The target is muconolactone delta-isomerase from Bacteroidota.

Target sequence: MKIKHLQFSILFVILLFSNTIFSQSNSNKMEQSGTPKAENRIQAILTLDMENIPSNFQEIIKHEQEVVAKWKAEGILESLFLRQTKNGAVLIFKGVDEEKVKELMVTLPLYKLKKSVEYFSLIKQF

Starting nanobody, numbered sequentially along the chain: QVQLQESGGGLVQAGESLRLSCAASGGTSGIEAMGWFRQAPGKEREFVASITWNGGRSYAMDFVKGRFTISRDNSKNTLYLQMNSLKPEDTAVYYCAAGGSFLGLLVRDDIDYWGQGTQVTVSS

Predicted complex (target, then binder):
């Protein structure tokens, strides 16, 4: 037997939210392959000892820029920030886990000036 | 477009002092630091000292540390290098530079503007 008009109207409202779900279903195809896709990031906060600048600093920075450019081109370095109030940088990595990020960070030419490095696992919200 | 003009070079005896000036004119958009490089005959231009555009940090290479002091007068857009206890090894053309920085240090490949240079000669 056909659903009464009122019950049909309630079911139609639910199906209209299914059209919202179809709009979010392009997002929800990604969500229905798992939990809503959280974009994982690894943040590295590097603090450098810049008290004594090495005599070959200009060469070190050129090599550093080449390494960073390589990571950008590979799509694993999303963002680089130079810290304004402390000597160092903040690096945001994408598509690599924390152990891989630790391996990458030790290859930076300026890593030999490291005072500290802190690592944080993050989920990008927007 | 920034223009940089150095002054204050000259001939001095070892142990004496000089003060270099660099006047900046024009638009300063995109400048993160100013500083000094030097070039001795037959050598490449080398970093000496820099100061952040905001004046918060200054750096000098170890070979001049304690002898050279970099400073800036924001009201006059003028950069200074006070050079004390000069040595014959300090003989060079000194260039004012402005541009991008790494951690507040001028990086040669990121320099947008160079001065014409001023000669400093230190005789023994």
């Amino acid at each position: 037997m056909k659903i009464k008009h009122l019950q049909f109207s309630i079911l139609f409202v639910i199906l209209l939210f299914s059209n919202t779900i179809f709009s979010q279903s392009n997002s929800n195809k990604m969500e229905q392959s798992g939990t809503p896709k959280a974009e994982n990031r690894i943040q590295a906060i590097l603090t450098l000892d810049m008290e004594n600048i090495p005599s070959n600093f200009q060469e070190i920075i050129k090599h550093e820029q080449e390494v960073v450019a390589k990571w950008k081109a590979e799509g694993i370095l999303e963002s680089l920030f130079l810290r304004q109030t402390k000597n160092g940088a903040v690096l945001i990595f994408k598509g690599v886990d924390e152990e891989k990020v630790k391996e990458l960070m030790v290859t930076l030419p300026l890593y030999k000036l490291k005072k500290s490095v802190e690592y944080f696992s993050l989920i990008k919200q927007f | 477009q920034v223009q940089l003009q150095e002054s204050g070079g000259g001939l001095v005896q070892a142990g004496e002092s000089l003060r270099l000036s660099c006047a900046a004119s024009g638009g300063t958009s995109g400048i993160e630091a100013m500083g000094w490089f030097r070039q001795a005959p037959g050598k490449e231009r080398e970093f000496v000292a820099s100061i952040t555009w905001n004046g918060g940090r200054s750096y000098a290479m170890d070979f001049v540390k304690g002898r050279f002091t970099i400073s800036r007068d924001n009201s006059k857009n003028t950069l200074y290098l006070q050079m004390n206890s000069l040595k014959p090894e300090d003989t060079a053309v000194y260039y004012c530079a402005a541009g991008g920085s790494f951690l507040g240090l001028l990086v040669r490949d990121d320099i947008d503007y160079w001065g014409q240079g001023t000669q400093v000669t230190v005789s023994s």

The structures and changes in binding described here are computational predictions, not laboratory measurements.

## Round 1: R57→Y

The binder's R57, in CDR2, packs against target Q84 and hydrogen-bonds to N87 and the backbone of Q84 and K86. With tyrosine, the modelled interaction is essentially unchanged, so the starting design remains the parent, the design to beat. Only the N87 bond survives, suggesting that the other contacts contribute little.

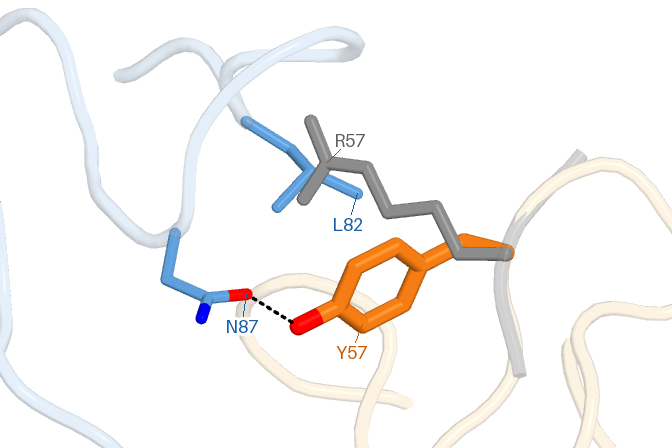
R57→Y overlaid near target L82 and N87, with the old side chain gray, the new one orange and target residues blue. Dashes in these pictures mark polar contacts in a single prediction; only those that persist from model to model count as bonds in the text.

## Round 2: R108→I

In CDR3, R108 hydrogen-bonds through its backbone to target Q58. Isoleucine leaves the modelled interaction about level and is not kept. It preserves that bond, which needs no particular side chain, and adds packing on Q58 to no evident benefit.

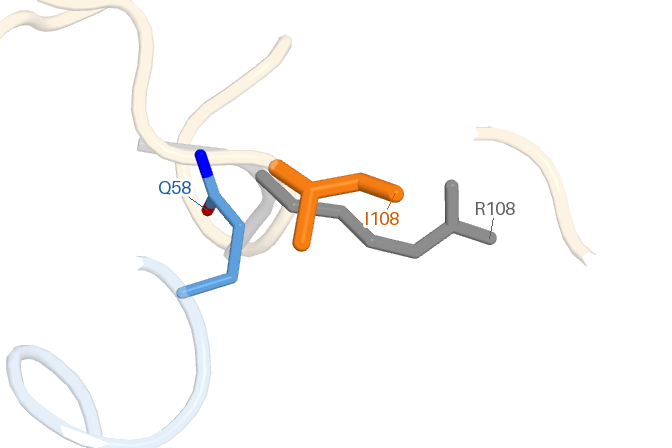
R108→I beside target Q58.

## Round 3: Y59→L

The CDR2 residue Y59 rests on target M50 and hydrogen-bonds to N87. Leucine strengthens the modelled interaction, giving a new parent. It trades those partners for target I53 and F57, a hydrophobic pair that probably suits a compact, nonpolar side chain. Binder D62 also reaches I53, while CDR3 loses some packing on target M50 and I61.

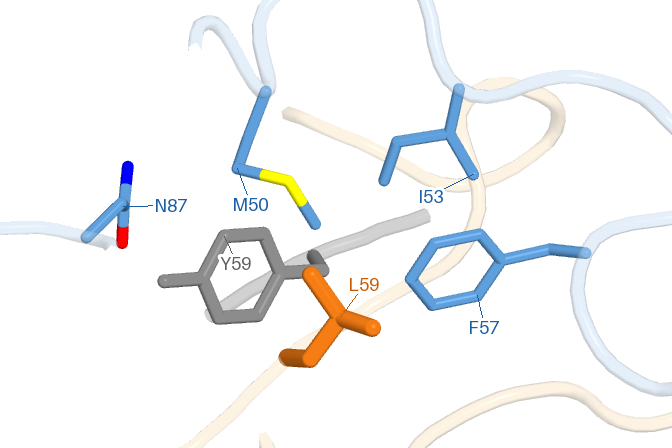
Y59→L with target M50, I53, F57 and N87.

## Round 4: R57→L/L106→F

In this parent, R57 lies against target L82 and Q84, bonding to N87 and the Q84 backbone; binder L106 makes a backbone hydrogen bond to Q58. The modelled interaction gets weaker, and the pair is dropped. L57 retains only L82, while F106 keeps the backbone bond. Losing the polar contacts may matter, but round 1 shed some harmlessly, and the phenylalanine could equally be responsible.

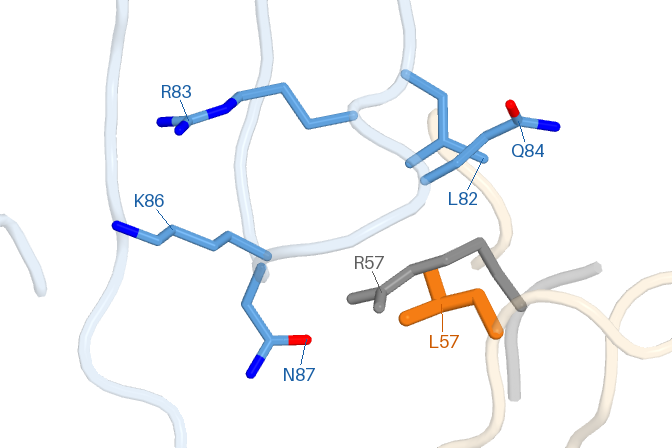
R57→L among target L82, R83, Q84, K86 and N87.

## Round 5: G100→R/L105→V/R108→E

Within CDR3, G100 has no stable partner, L105 touches target F57 and I61, and R108 bonds through its backbone to Q58. Together the mutations make the modelled interaction stronger, and all three carry forward. R100 finds no steady contact either, V105 keeps F57, and E108 keeps the bond. Binder F102 and V107 regain target I61, so the smaller valine may let the loop settle, though no single mutation can be credited.

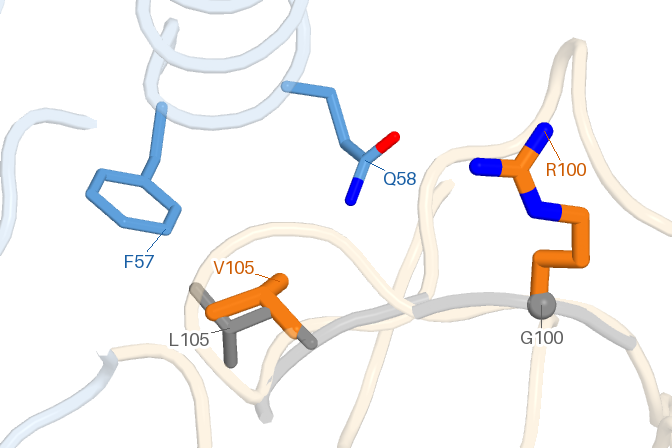
L105→V and G100→R overlaid near target F57 and Q58.

## Round 6: L59→I/F102→K

L59 sits on target I53 and F57, while F102, in CDR3, lies against I61, E64, Q65, V68 and L80. The modelled interaction becomes far weaker, and the parent stands. No reliable pose emerges. A charged lysine on that partly hydrophobic patch is the likelier culprit, but the isoleucine's effect cannot be separated.

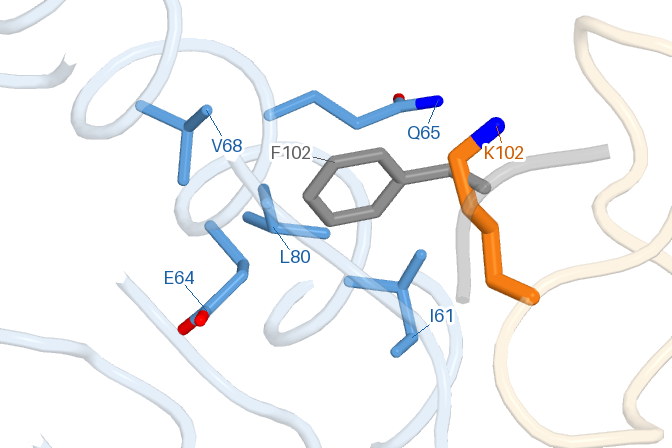
F102→K with target I61, E64, Q65, V68 and L80.

## Round 7: F102→Q/G104→V/D109→Y

F102 covers that same patch, G104 grazes target L82, and D109 forms a salt bridge with target K62. This combination sharply weakens the modelled interaction and is discarded. The binder cannot be placed with confidence; losing the ring, the glycine's flexibility or the charge pair could each contribute.

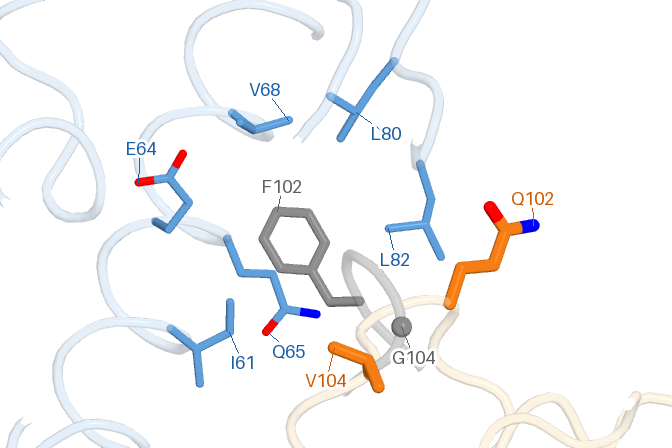
F102→Q and G104→V laid onto the parent's pose near target I61, E64, Q65, V68, L80 and L82.

## Round 8: D109→W

Here the aspartate paired with target K62 changes alone. The modelled interaction weakens, so D109 stays. Tryptophan packs along K62 and hydrogen-bonds to target Q65, but these contacts apparently do not replace a negative charge beside the lysine.

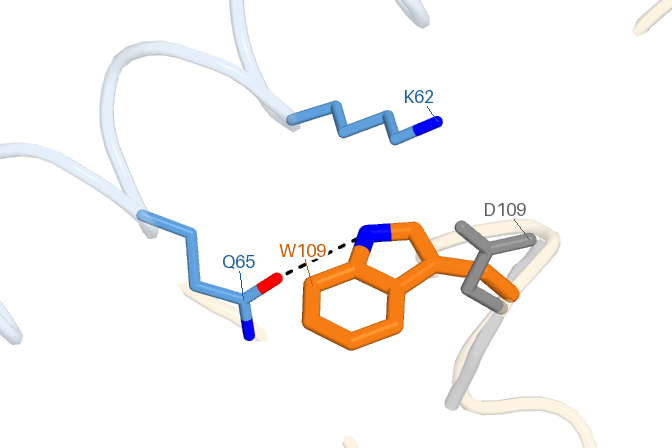
D109→W beside target K62 and Q65.

## Round 9: F102→L/G104→I

The parent has F102 on the patch around target I61 and V68, and G104 just brushing L82. A much weaker modelled interaction rules the pair out, and the pose is uncertain. Leucine may cover too little surface, or a branched residue may crowd the loop at 104.

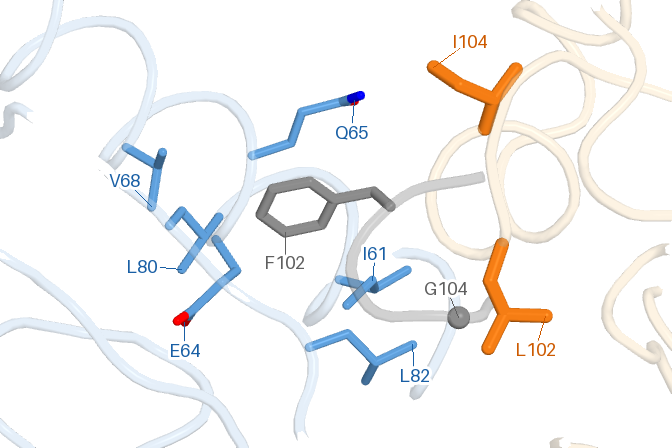
F102→L and G104→I laid onto the parent's pose near target I61, E64, Q65, V68, L80 and L82.

## Round 10: L59→Y

This mutation restores the original tyrosine where L59 touches target I53 and F57. The modelled interaction drops steeply, and leucine is retained. Y59 returns to M50 and leaves both hydrophobic partners, supporting the idea that they explain the gain in round 3.

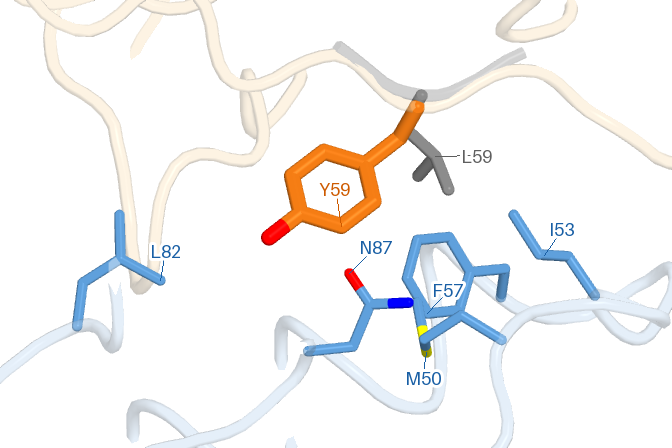
L59→Y with target M50, I53, F57, L82 and N87.

## Round 11: L103→F/L106→Y/D109→Q

L103 nestles against the target's strand residues L80 and L82, L106 bonds through its backbone to Q58, and D109 pairs with K62. The variant's modelled interaction is far weaker, so the parent holds. Without a trustworthy pose the cause is open, although the lost charge and two bulkier side chains are plausible contributors.

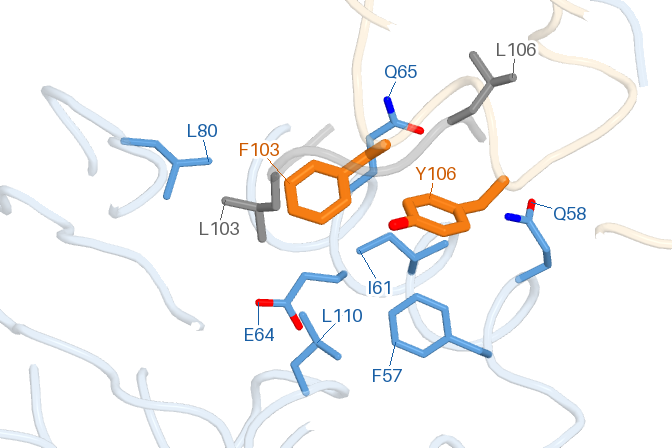
L103→F and L106→Y laid onto the parent's pose near target F57, Q58, I61, E64, Q65, L80 and L110.

## Round 12: F102→I

F102, spanning target I61, E64, Q65, V68 and L80, now changes by itself. Isoleucine greatly weakens the modelled interaction and is rejected. It reaches only I61 and Q65, and the neighbouring binder L103 slips off L80. Hydrophobicity alone seems insufficient: the patch appears to need the reach and flat shape of the phenyl ring.

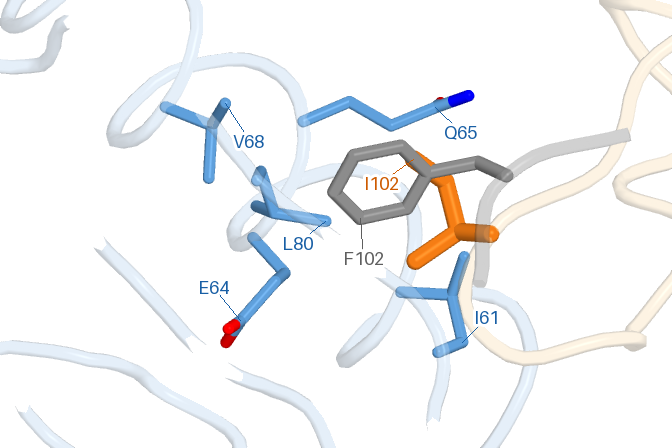
F102→I against target I61, E64, Q65, V68 and L80.

## Round 13: L103→W

L103 contacts target L80 and L82. With tryptophan the modelled interaction gets weaker, so leucine stays. W103 keeps both partners and adds target L46, L48, E64, G88, A89 and L110, yet binder F102 loses L80. The large ring may be buying its contacts at its neighbour's expense.

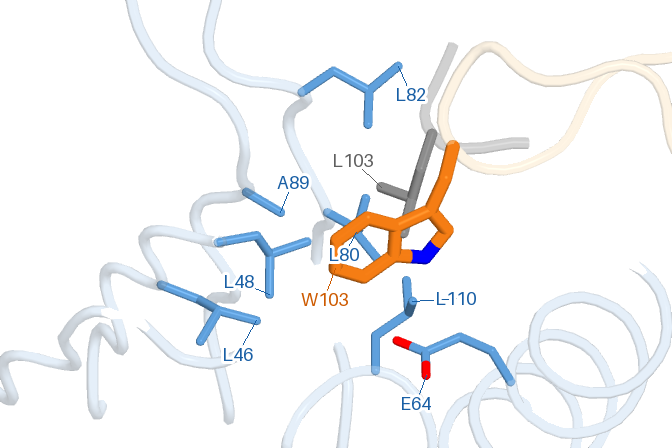
W103 replacing L103 among target L46, L48, E64, L80, L82, A89 and L110.

## Round 14: E108→Y/D110→N

E108 makes the backbone bond to target Q58, and binder D110 hydrogen-bonds to target Q65. The modelled interaction gets stronger, and this variant becomes the parent. Both bonds persist, so the contacts do not explain the gain. Removing two negative charges may help, but neither mutation is tested alone.

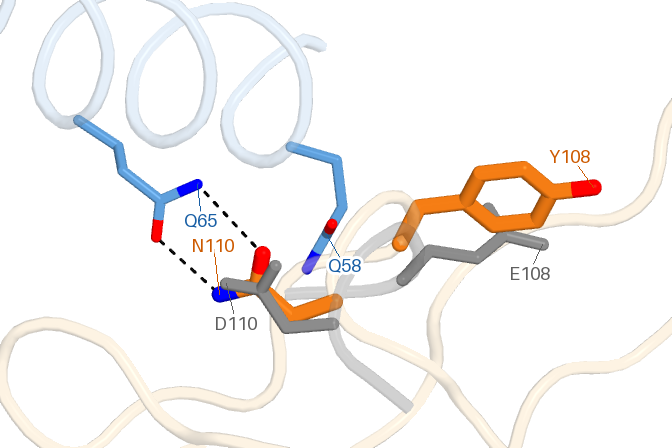
D110→N and E108→Y near target Q58 and Q65.

## Round 15: R57→T/L59→G/F102→W

R57 now touches target L82 and bonds to the R83 backbone, L59 rests on I53 and F57, and F102 occupies its usual patch. The mutations leave the modelled interaction far weaker and are not adopted. The binder shifts: T57 meets target T85, K86 and N87, G59 only skims M50 and I53, and W102 gains L82 but loses E64 and V68. Binder A60 forms new backbone bonds, while framework F47 and M61 lose target Q58 and F57, respectively. Disturbing two hydrophobic anchors at once probably unseats the interface.

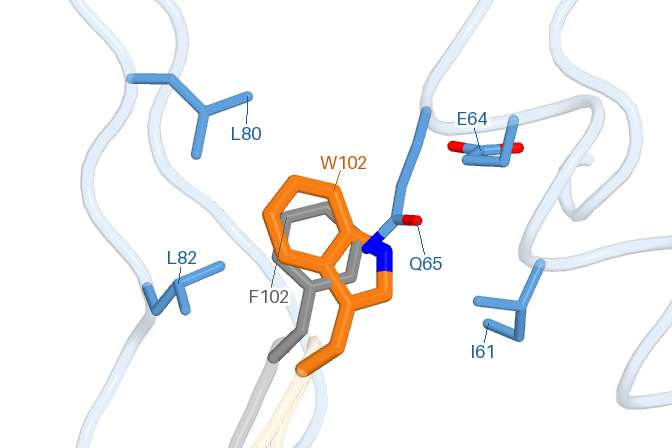
F102→W overlaid on the new pose near target I61, E64, Q65, L80 and L82.

## Round 16: L59→F

Phenylalanine replaces the leucine lying on target I53 and F57. The result is a weaker modelled interaction, and the parent is unchanged. F59 keeps both partners and adds M50, so lost contacts are not the explanation; a rigid ring may simply fit less comfortably.

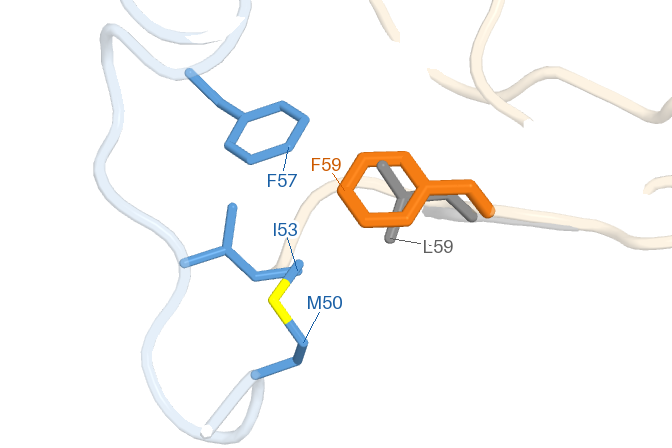
L59→F with target M50, I53 and F57.

## Round 17: S58→T/L59→Y/D109→S

Binder S58 has no lasting target contact, L59 sits on I53 and F57, and D109 packs and pairs with K62. The modelled interaction weakens greatly, and the set is dropped. T58 still finds no steady partner, Y59 touches M50 and I53 and bonds to N87 but misses F57, and S109 swaps the salt bridge for a hydrogen bond to Q65. The last two changes echo the losses in rounds 10 and 8, so both probably contribute.

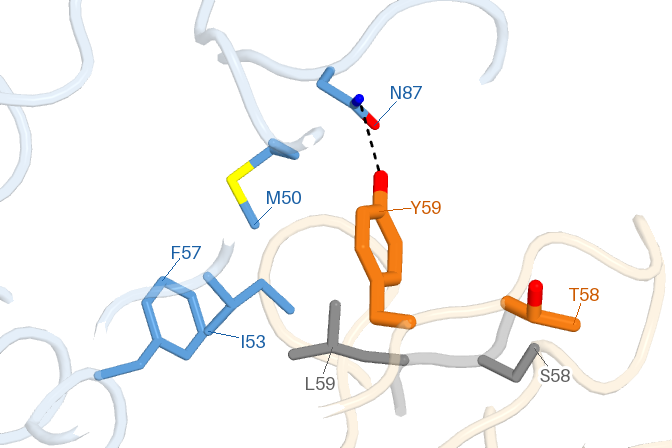
L59→Y and S58→T near target M50, I53, F57 and N87.

## What the target wants

The best design comes from round 14 and carries Y59→L/G100→R/L105→V/R108→Y/D110→N. Its pose is confidently predicted, and its modelled interaction is far stronger than the starting nanobody's.

Final sequence: QVQLQESGGGLVQAGESLRLSCAASGGTSGIEAMGWFRQAPGKEREFVASITWNGGRSLAMDFVKGRFTISRDNSKNTLYLQMNSLKPEDTAVYYCAAGRSFLGVLVYDNIDYWGQGTQVTVSS

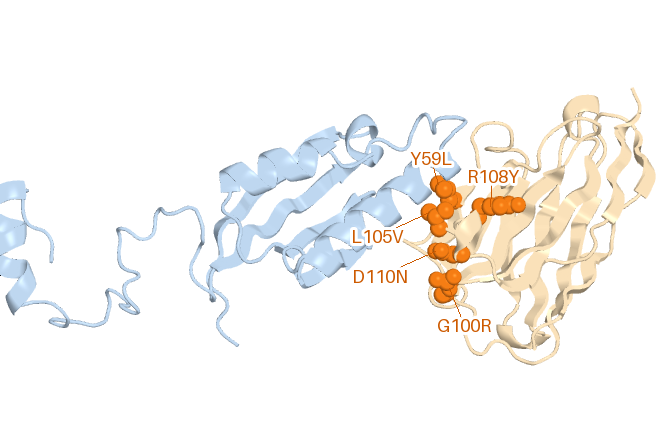
The final complex, with the target pale blue, the binder pale orange and the side chains changed from the start as orange spheres.

The predictions favor two well-fitted hydrophobic anchors on the binder: leucine at 59 against target I53 and F57, and phenylalanine at 102 across I61, E64, Q65, V68 and L80. They also prefer leucine to tryptophan at 103, and aspartate at 109 opposite target K62. Around these, binder V105 and M61 cover target F57, the backbones of 106 and 108 bond to Q58, and N110 bonds to Q65. Binder positions 57 and 108 tolerate some side-chain variety.

The predictions argue against aromatic rings at 59, replacing F102 and giving up the charge at 109. Branched residues at 104 are suspect too, though they appear only alongside F102 mutations. On this surface, a side chain that fits seems to count for more than one that touches many residues.